# Substitutions in a minibinder against a MoaD/ThiS family protein

A tyrosine stood out in the target's tail, just ahead of a phenylalanine and the closing pair of glycines. The target was a MoaD/ThiS family protein from Thermodesulfobacteriota, and its partner was a 66-residue minibinder with two helices. Structures and outcomes alike were computed: a prediction of the interface, not an assay, decided each verdict.

Target sequence: MNVQIMCREHQFPPGTKFRAVVELIRQRLAEEPMIKAIKAKTGQDHIVFVLNGRIIREPAYDQTELQEGDDIRWVHPYFGG

Starting binder: QNFLDLDKLSEPQKRKFKRQLEAQIEWLRRQLAKIEGEDDEDAAFQKRYFRSIIKKHRKIIELLEG

This is the structural model for those sequences.
């Protein structure tokens, strides 16, 4: 089953939950300076995930199964202030 | 900016971050346009959240330009 992550195709086994995307993106962004800085200050990365134009958050990561053609985006952490 | 120390970024890192924020603002504006006519509780939440992200990204871009 194929989904789009930031306009790039990515393949997952059928039945895969959205959590797999979250883990992949967190792994790829682990070395980004601003992500590291926020995680060091707050204990978490605060990356915002968007599935098919809608914000997706806990606990939905484990409840949402990926579908063919899903459009997945991330945005830089939602900063305070 | 207490969460972020922008002064510790190199000039290439600042330019990359600015480009990422600008691209994300542009994409978020397109998402807002798609749901502009939707008025249910979920759509209202999405619009508020996206607008807040855009506002904060703009503030960071302004700091990067200064």
């Amino acid at each position: 089953m194929n989904v789009q992550i930031m306009c790039r195709e990515h393949q997952f086994p059928p039945g895969t939950k959205f959590r797999a995307v979250v883990e992949l993106i967190r792994q790829r962004l682990a070395e980004e300076p601003m992500i590291k800085a926020i995680k060091a200050k707050t204990g978490q990365d605060h990356i915002v995930f968007v599935l098919n134009g809608r914000i997706i958050r806990e606990p939905a990561y484990d409840q949402t199964e990926l579908q063919e053609g899903d459009d997945i985006r991330w945005v830089h952490p939602y900063f305070g202030g | 900016q207490n969460f972020l120390d922008l002064d510790k970024l190199s000039e290439p890192q600042k330019r990359k971050f600015k480009r990422q924020l600008e691209a994300q603002i542009e994409w978020l504006r397109r998402q807002l346009a798609k749901i502009e006519g939707e008025d249910d509780e979920d759509a209202a939440f999405q619009k508020r959240y996206f607008r807040s992200i855009i506002k904060k990204h703009r503030k960071i871009i302004e700091l990067l330009e200064g």

In the starting model, the binder's second helix lay against that tyrosine, target Tyr78, and against target Val48, Val50 and Ile55. Its first helix ran past target Met34, His76, Val75 and Arg73. Each variant was built on and compared with the parent sequence, meaning the best design up to that point.

## F3Y, Q46Y and Y49Q

The predicted binding call for F3Y, Q46Y and Y49Q was a large loss. In the parent, binder Phe3 touched target Gly80, binder Gln46 hydrogen-bonded to the backbone of target Ile55, and binder Tyr49 rested on target Val48, Ile55 and Tyr78. The variant could not be placed reliably. Removing the ring from that nonpolar patch may have hurt, but no substitution was tested alone.

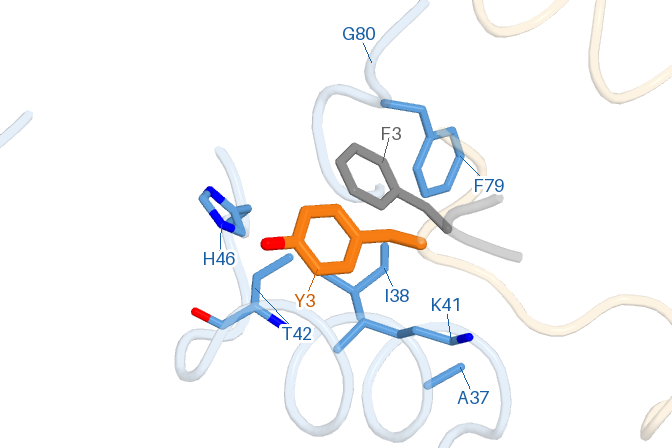
F3Y laid onto the parent's pose near target Ile38, Lys41, Phe79 and Gly80, with the old side chain gray, the new one orange and target residues blue. Throughout, dashed lines are the polar contacts of just the one model drawn; some don't hold up in repeat predictions, and the text doesn't count them.

## K59R

In the K59R variant, the modelled bond with the target was about as strong as in the parent sequence. Neither positive side chain made a lasting target contact from this second-helix position, and Lys59 stayed.

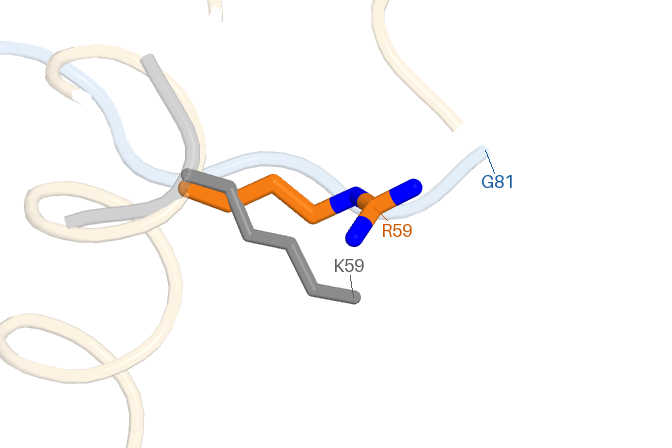
K59R with target Gly81.

## W27F

According to the prediction, the W27F variant bound the target better than the parent sequence, and it became the new parent. On the first helix, Phe27 sat against target Val50 and Arg73, as tryptophan had. The smaller ring may have fitted more comfortably between the valine and the arginine's long side chain. Other changes did not explain the gain: binder Phe50 left target Val50, and binder Arg30 approached the like charge of target Arg73.

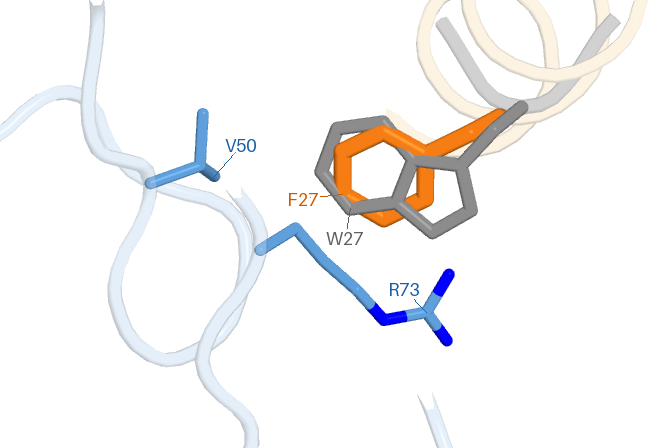
W27F beside target Val50 and Arg73.

## F17Y, F27R and K56R

For F17Y, F27R and K56R, the computed binding call was a large loss. The pose shifted, and binder Arg27 met target Met6 and Gly80 instead of Val50 and Arg73, perhaps repelled by the latter. Binder Tyr17 traded target His76 for a hydrogen bond to the Tyr78 backbone, while binder Arg56 moved from target Phe79 toward Pro77. The salt bridge from binder Lys16 to target Glu32 also broke.

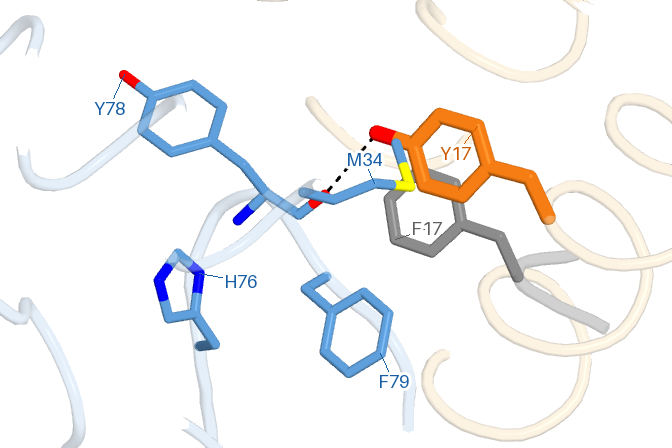
F17Y among target Met34, His76, Tyr78 and Phe79.

## K16R, F27L, Q31M and I60V

With K16R, F27L, Q31M and I60V, the predicted bond was far weaker than in the parent sequence. Binder Lys16 had paired with target Glu32, binder Gln31 had touched target Gly53, and binder Ile60 had lacked a regular partner. No trustworthy arrangement emerged, so loss of the binder's Phe27 ring was only one possible cause.

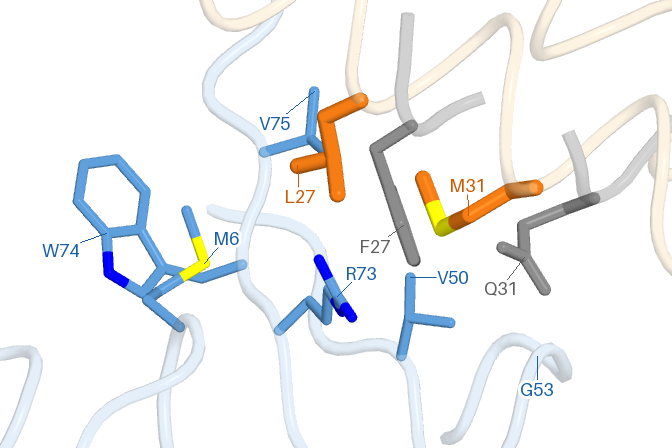
F27L and Q31M near target Val50, Gly53, Arg73 and Val75.

## F17H, Q20K and D42S

The prediction had the F17H, Q20K and D42S variant binding far worse than the parent sequence. Its placement was uncertain, but each substitution altered a contacting residue. Binder Phe17 had leaned on target Met34 and His76, binder Gln20 had hydrogen-bonded to that histidine, and binder Asp42 had formed a salt bridge with target Arg54, which neutral serine could not reproduce.

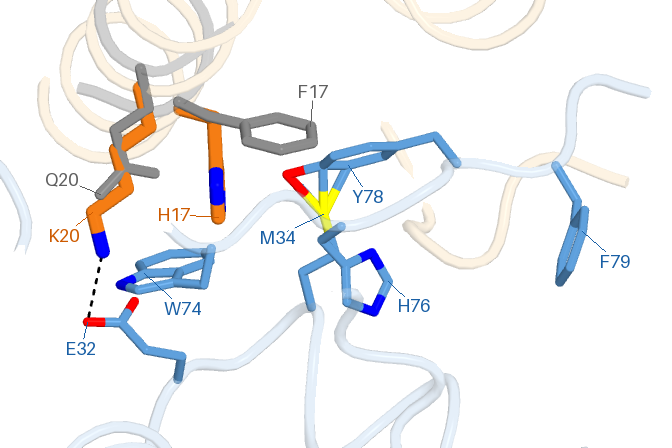
F17H and Q20K near target Glu32, Met34 and His76.

## I35T

The modelled binding call for I35T was a loss. On the first helix, Ile35 had only grazed target Arg54, and threonine made no lasting contact. Binder Gln46 gained a hydrogen bond to the backbone of target Gly53, but binder Asp42 lost its salt bridge to target Arg54. The isoleucine may have helped position that arginine.

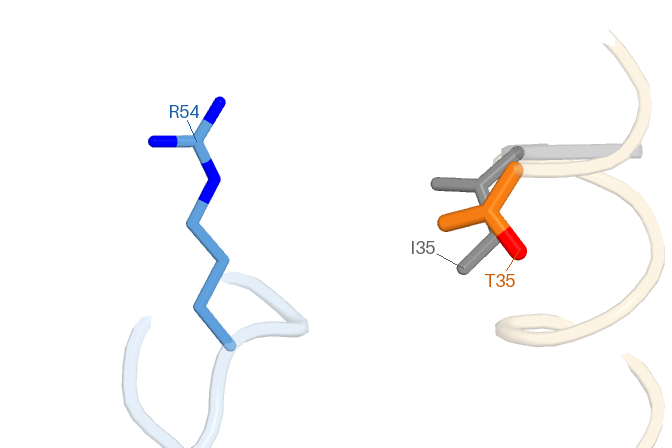
I35T beside target Arg54.

## F3L, Q24E and Q46N

In the F3L, Q24E and Q46N variant, the computed bond was stronger than in the parent sequence, and all three were carried forward. Binder Gln24 had hydrogen-bonded to the backbone of target Trp74 and His76. Glu24 engaged both backbone and side chain of His76, as binder Gln20 let go of it. A carboxylate is a good acceptor for such donors, which may have helped.

Binder Asn46 kept glutamine's contacts with target Arg54 and Ile55, and binder residue 3 moved from target Ile38 and Lys41 to Phe79. The credit could not be divided.

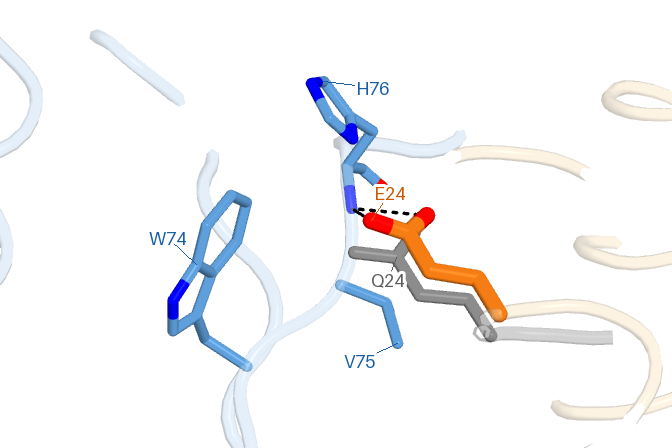
Q24E beside target Trp74, Val75 and His76.

## L6S, K16E and L21I

According to the prediction, the L6S, K16E and L21I variant bound worse than the parent sequence. Serine in the binder's opening loop gave up leucine's nonpolar contact with target Met34. Binder Glu16 lost lysine's faint contact with target Glu32, possibly through repulsion, while binder Ile21 still reached target His76.

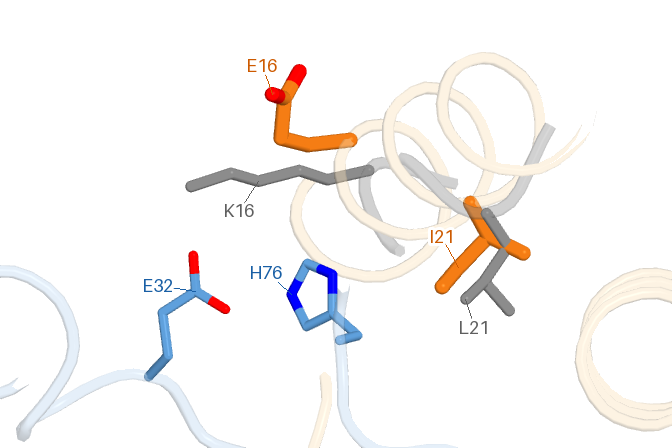
L21I and K16E with target His76 and Glu32.

## Q31S, F45D, Y49V and S52I

The predicted call for Q31S, F45D, Y49V and S52I was a loss of binding. Binder Asp45 formed a salt bridge with target Arg57 but gave up phenylalanine's packing against that residue and Ile55. Binder Val49 still met target Ile55 and Tyr78, binder Ile52 settled on Tyr78, and binder Ser31 lost a light touch on target Gly53. The new contacts apparently did not repay the removal of the second-helix rings.

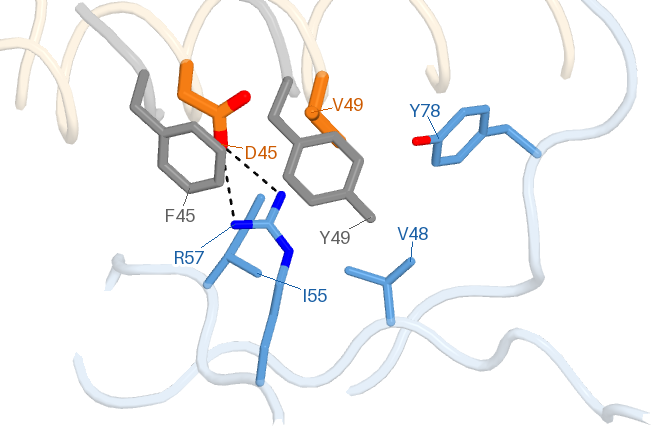
Y49V and F45D near target Val48, Ile55, Arg57 and Tyr78.

## L3F, Q31R, I35V and F45V

With L3F, Q31R, I35V and F45V, the modelled bond was far weaker than in the parent sequence. Binder Phe3 added contacts with target Ile38 and Lys41, and binder Arg31 lay on target Gly53. However, binder Val35 fell short of target Arg54, and binder Val45 of target Ile55 and Arg57. Shortening these side chains plausibly outweighed the additions.

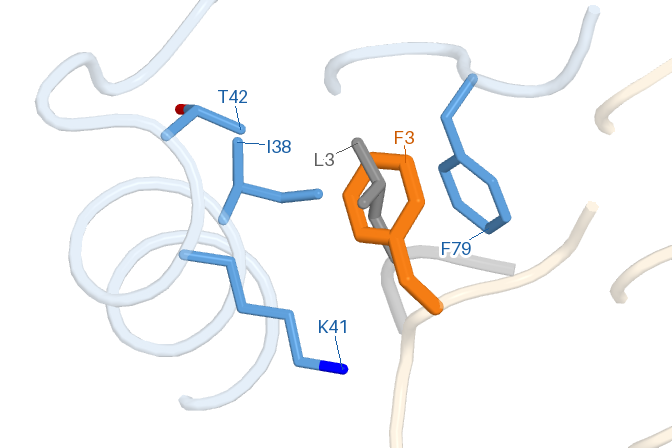
L3F among target Ile38, Lys41, Thr42 and Phe79.

## L4V, D42E, S52G and K56G

The L4V, D42E, S52G and K56G variant was predicted to bind better than the parent sequence, and replaced it. Binder Gly52 made a backbone-to-backbone hydrogen bond with target Gly80, while binder Gly56 only brushed the tail where lysine had pressed on target Tyr78. Glycine usually destabilizes helices, but here it may have made room for the tail.

Binder Val4 kept target Met34 and exchanged Ile38 for Tyr78, which binder Phe17 and Leu21 now also touched. Binder Glu42 preserved the salt bridge to target Arg54.

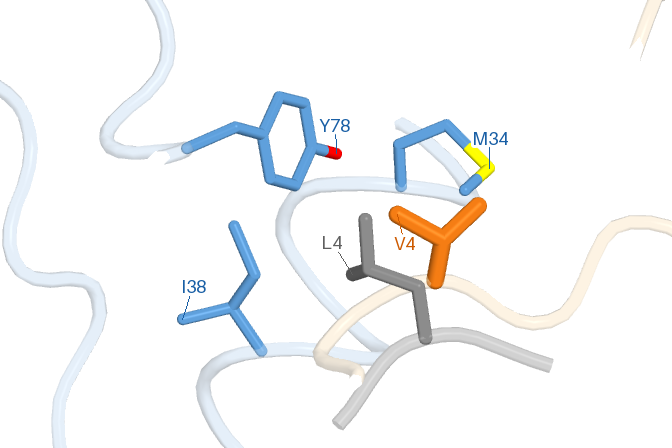
L4V with target Met34, Ile38 and Tyr78.

## F27Y, F45Y, K55R and H57F

The computed binding call for F27Y, F45Y, K55R and H57F was a large loss. Binder Lys55 had touched target Gly80, and binder His57 had met target His76 and Tyr78. The hydroxyls added to the binder's rings at 27 and 45 might have been costly to bury near target Val50 and Ile55, but there was no dependable structure in which to check.

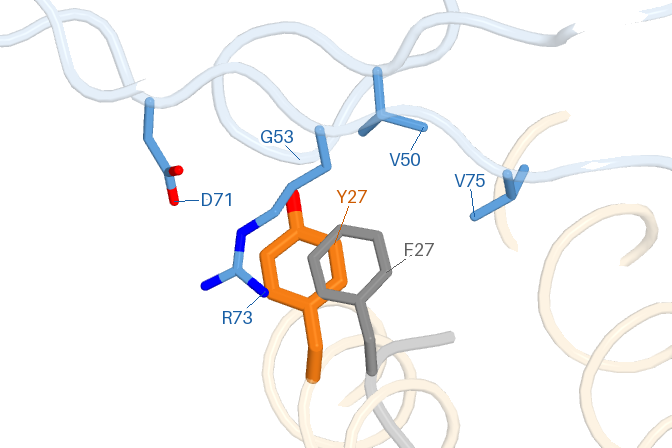
F27Y near target Val50, Gly53, Asp71, Arg73 and Val75.

## F27M

In the F27M variant, the predicted bond was far weaker than in the parent sequence. This change alone left the binder without a reliable placement. Methionine is nonpolar but flexible, so target Val50 and Arg73 seemed to need a flat ring, which tryptophan and phenylalanine had both supplied.

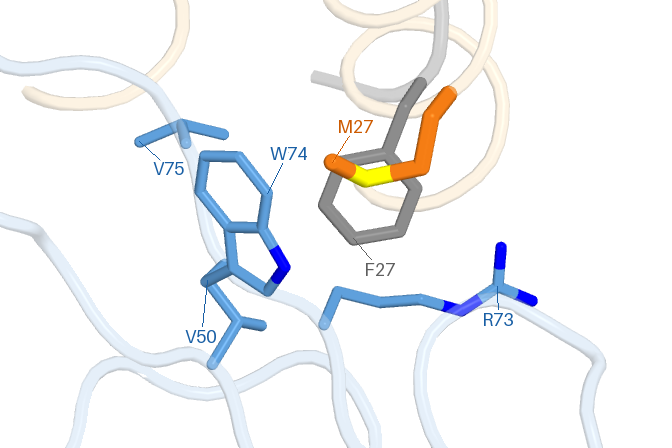
F27M near target Val50, Arg73, Trp74 and Val75.

## K16H, K34R and I53L

According to the prediction, the K16H, K34R and I53L variant bound better than the parent sequence, and it was carried forward. Binder positions 16 and 34 had no regular target partner before or after. On the second helix, Leu53 kept target Val48 and Phe79 and swapped Val75 for Pro77, while binder Phe27 picked up target Val75. Leucine's shape and preference for helices offered a likely explanation, though it was not tested alone.

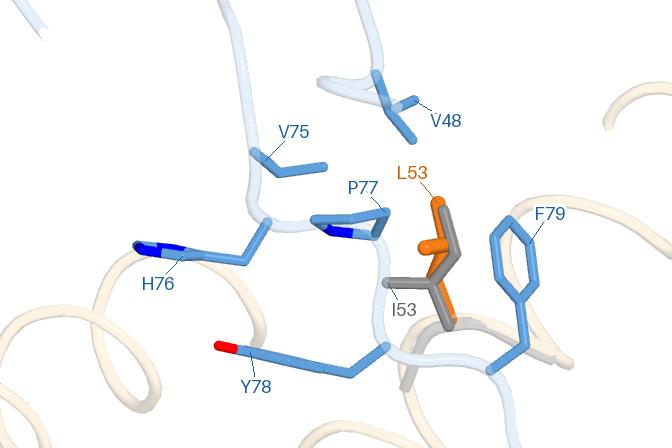
I53L among target Val48, Val75, Pro77 and Phe79.

## F17Y, G52S and G56Q

For F17Y, G52S and G56Q, the modelled binding call was a large loss. Binder Tyr17 gained hydrogen bonds to target Glu32 and the Met34 backbone but left target Tyr78, which binder Gln56 now lay against. Binder Ser52 lacked glycine's backbone bond to target Gly80. Restoring side chains at 52 and 56 may have crowded the tail, although the new hydroxyl could also have contributed.

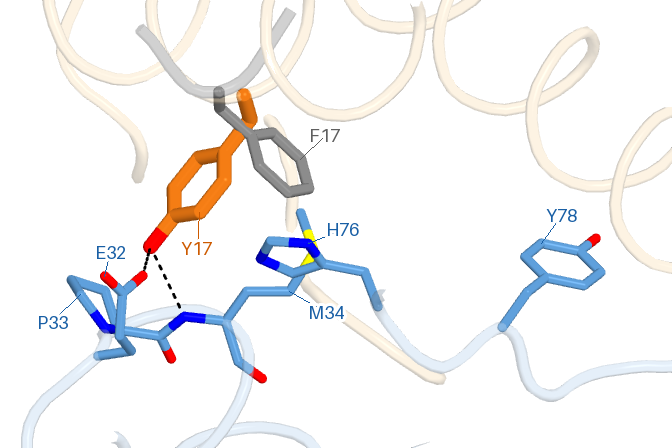
F17Y near target Glu32, Met34, His76 and Tyr78.

## Q1F, E24D, E38D and F45L

With Q1F, E24D, E38D and F45L, the computed bond was far weaker than in the parent sequence. Binder Phe1 rested on target Phe79, and binder Asp24 kept the hydrogen bonds to target His76 but no longer packed against it. In the binder's connecting loop, Asp38 lost the salt bridge to target Arg54, and binder Leu45 lost target Ile55 and Arg57. Keeping charge or nonpolar character seemed insufficient when reach was reduced.

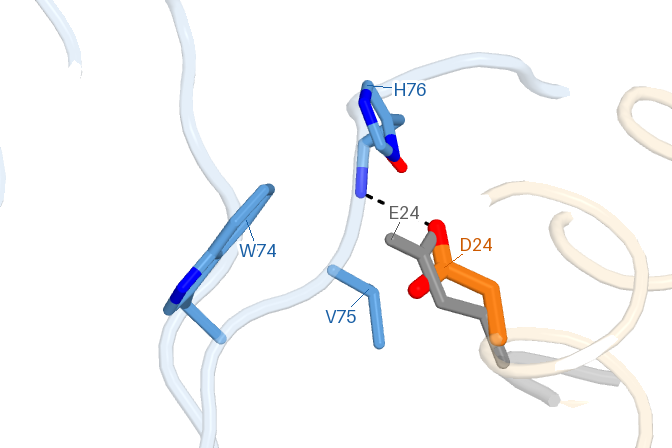
E24D beside target Trp74, Val75 and His76.

## The resulting design

The best design was the parent sequence established by K16H, K34R and I53L. It also carried F3L, L4V, Q24E, W27F, D42E, Q46N, S52G and K56G, and was predicted to bind far better than the start, with a confidently modelled interface.

Final binder: QNLVDLDKLSEPQKRHFKRQLEAEIEFLRRQLARIEGEDDEEAAFNKRYFRGLIKGHRKIIELLEG

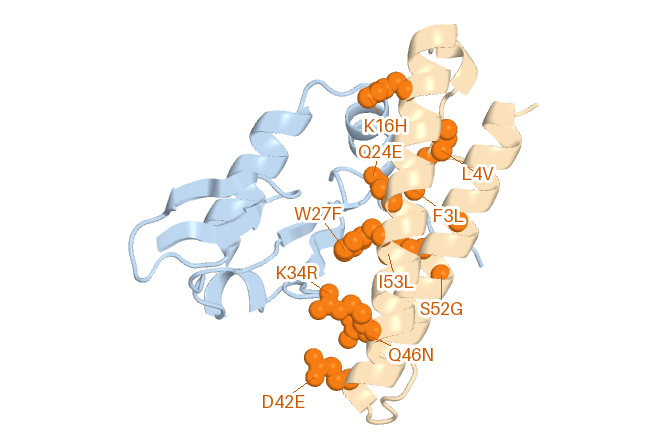
The whole final complex, with the target pale blue, the binder pale orange and side chains that differ from the start as orange spheres.

## What the predictions favored

The clearest preference was for phenylalanine at binder position 27, against target Val50, Arg73 and Val75. In single substitutions it beat tryptophan and far outdid methionine. Isoleucine at binder position 35 likewise beat threonine, despite little direct contact.

The other preferences were inferred from grouped changes and modelled contacts. Around target His76 and the tail, the predictions favored binder Glu24 as a hydrogen-bond acceptor, nonpolar Val4, Phe17, Leu21 and Leu53 for packing, and glycines at 52 and 56 for room. Around target Arg54, Ile55 and Arg57, they favored aromatic rings at binder positions 45 and 49, an amide at 46 to bond with the target backbone, and glutamate at 38 to reach the Arg54 charge.

The changes to avoid were those seen in losing variants: added polarity at binder positions 17 and 27, removal of the rings at 27, 45 or 49, and side chains restored in place of the glycines beside the target's tail.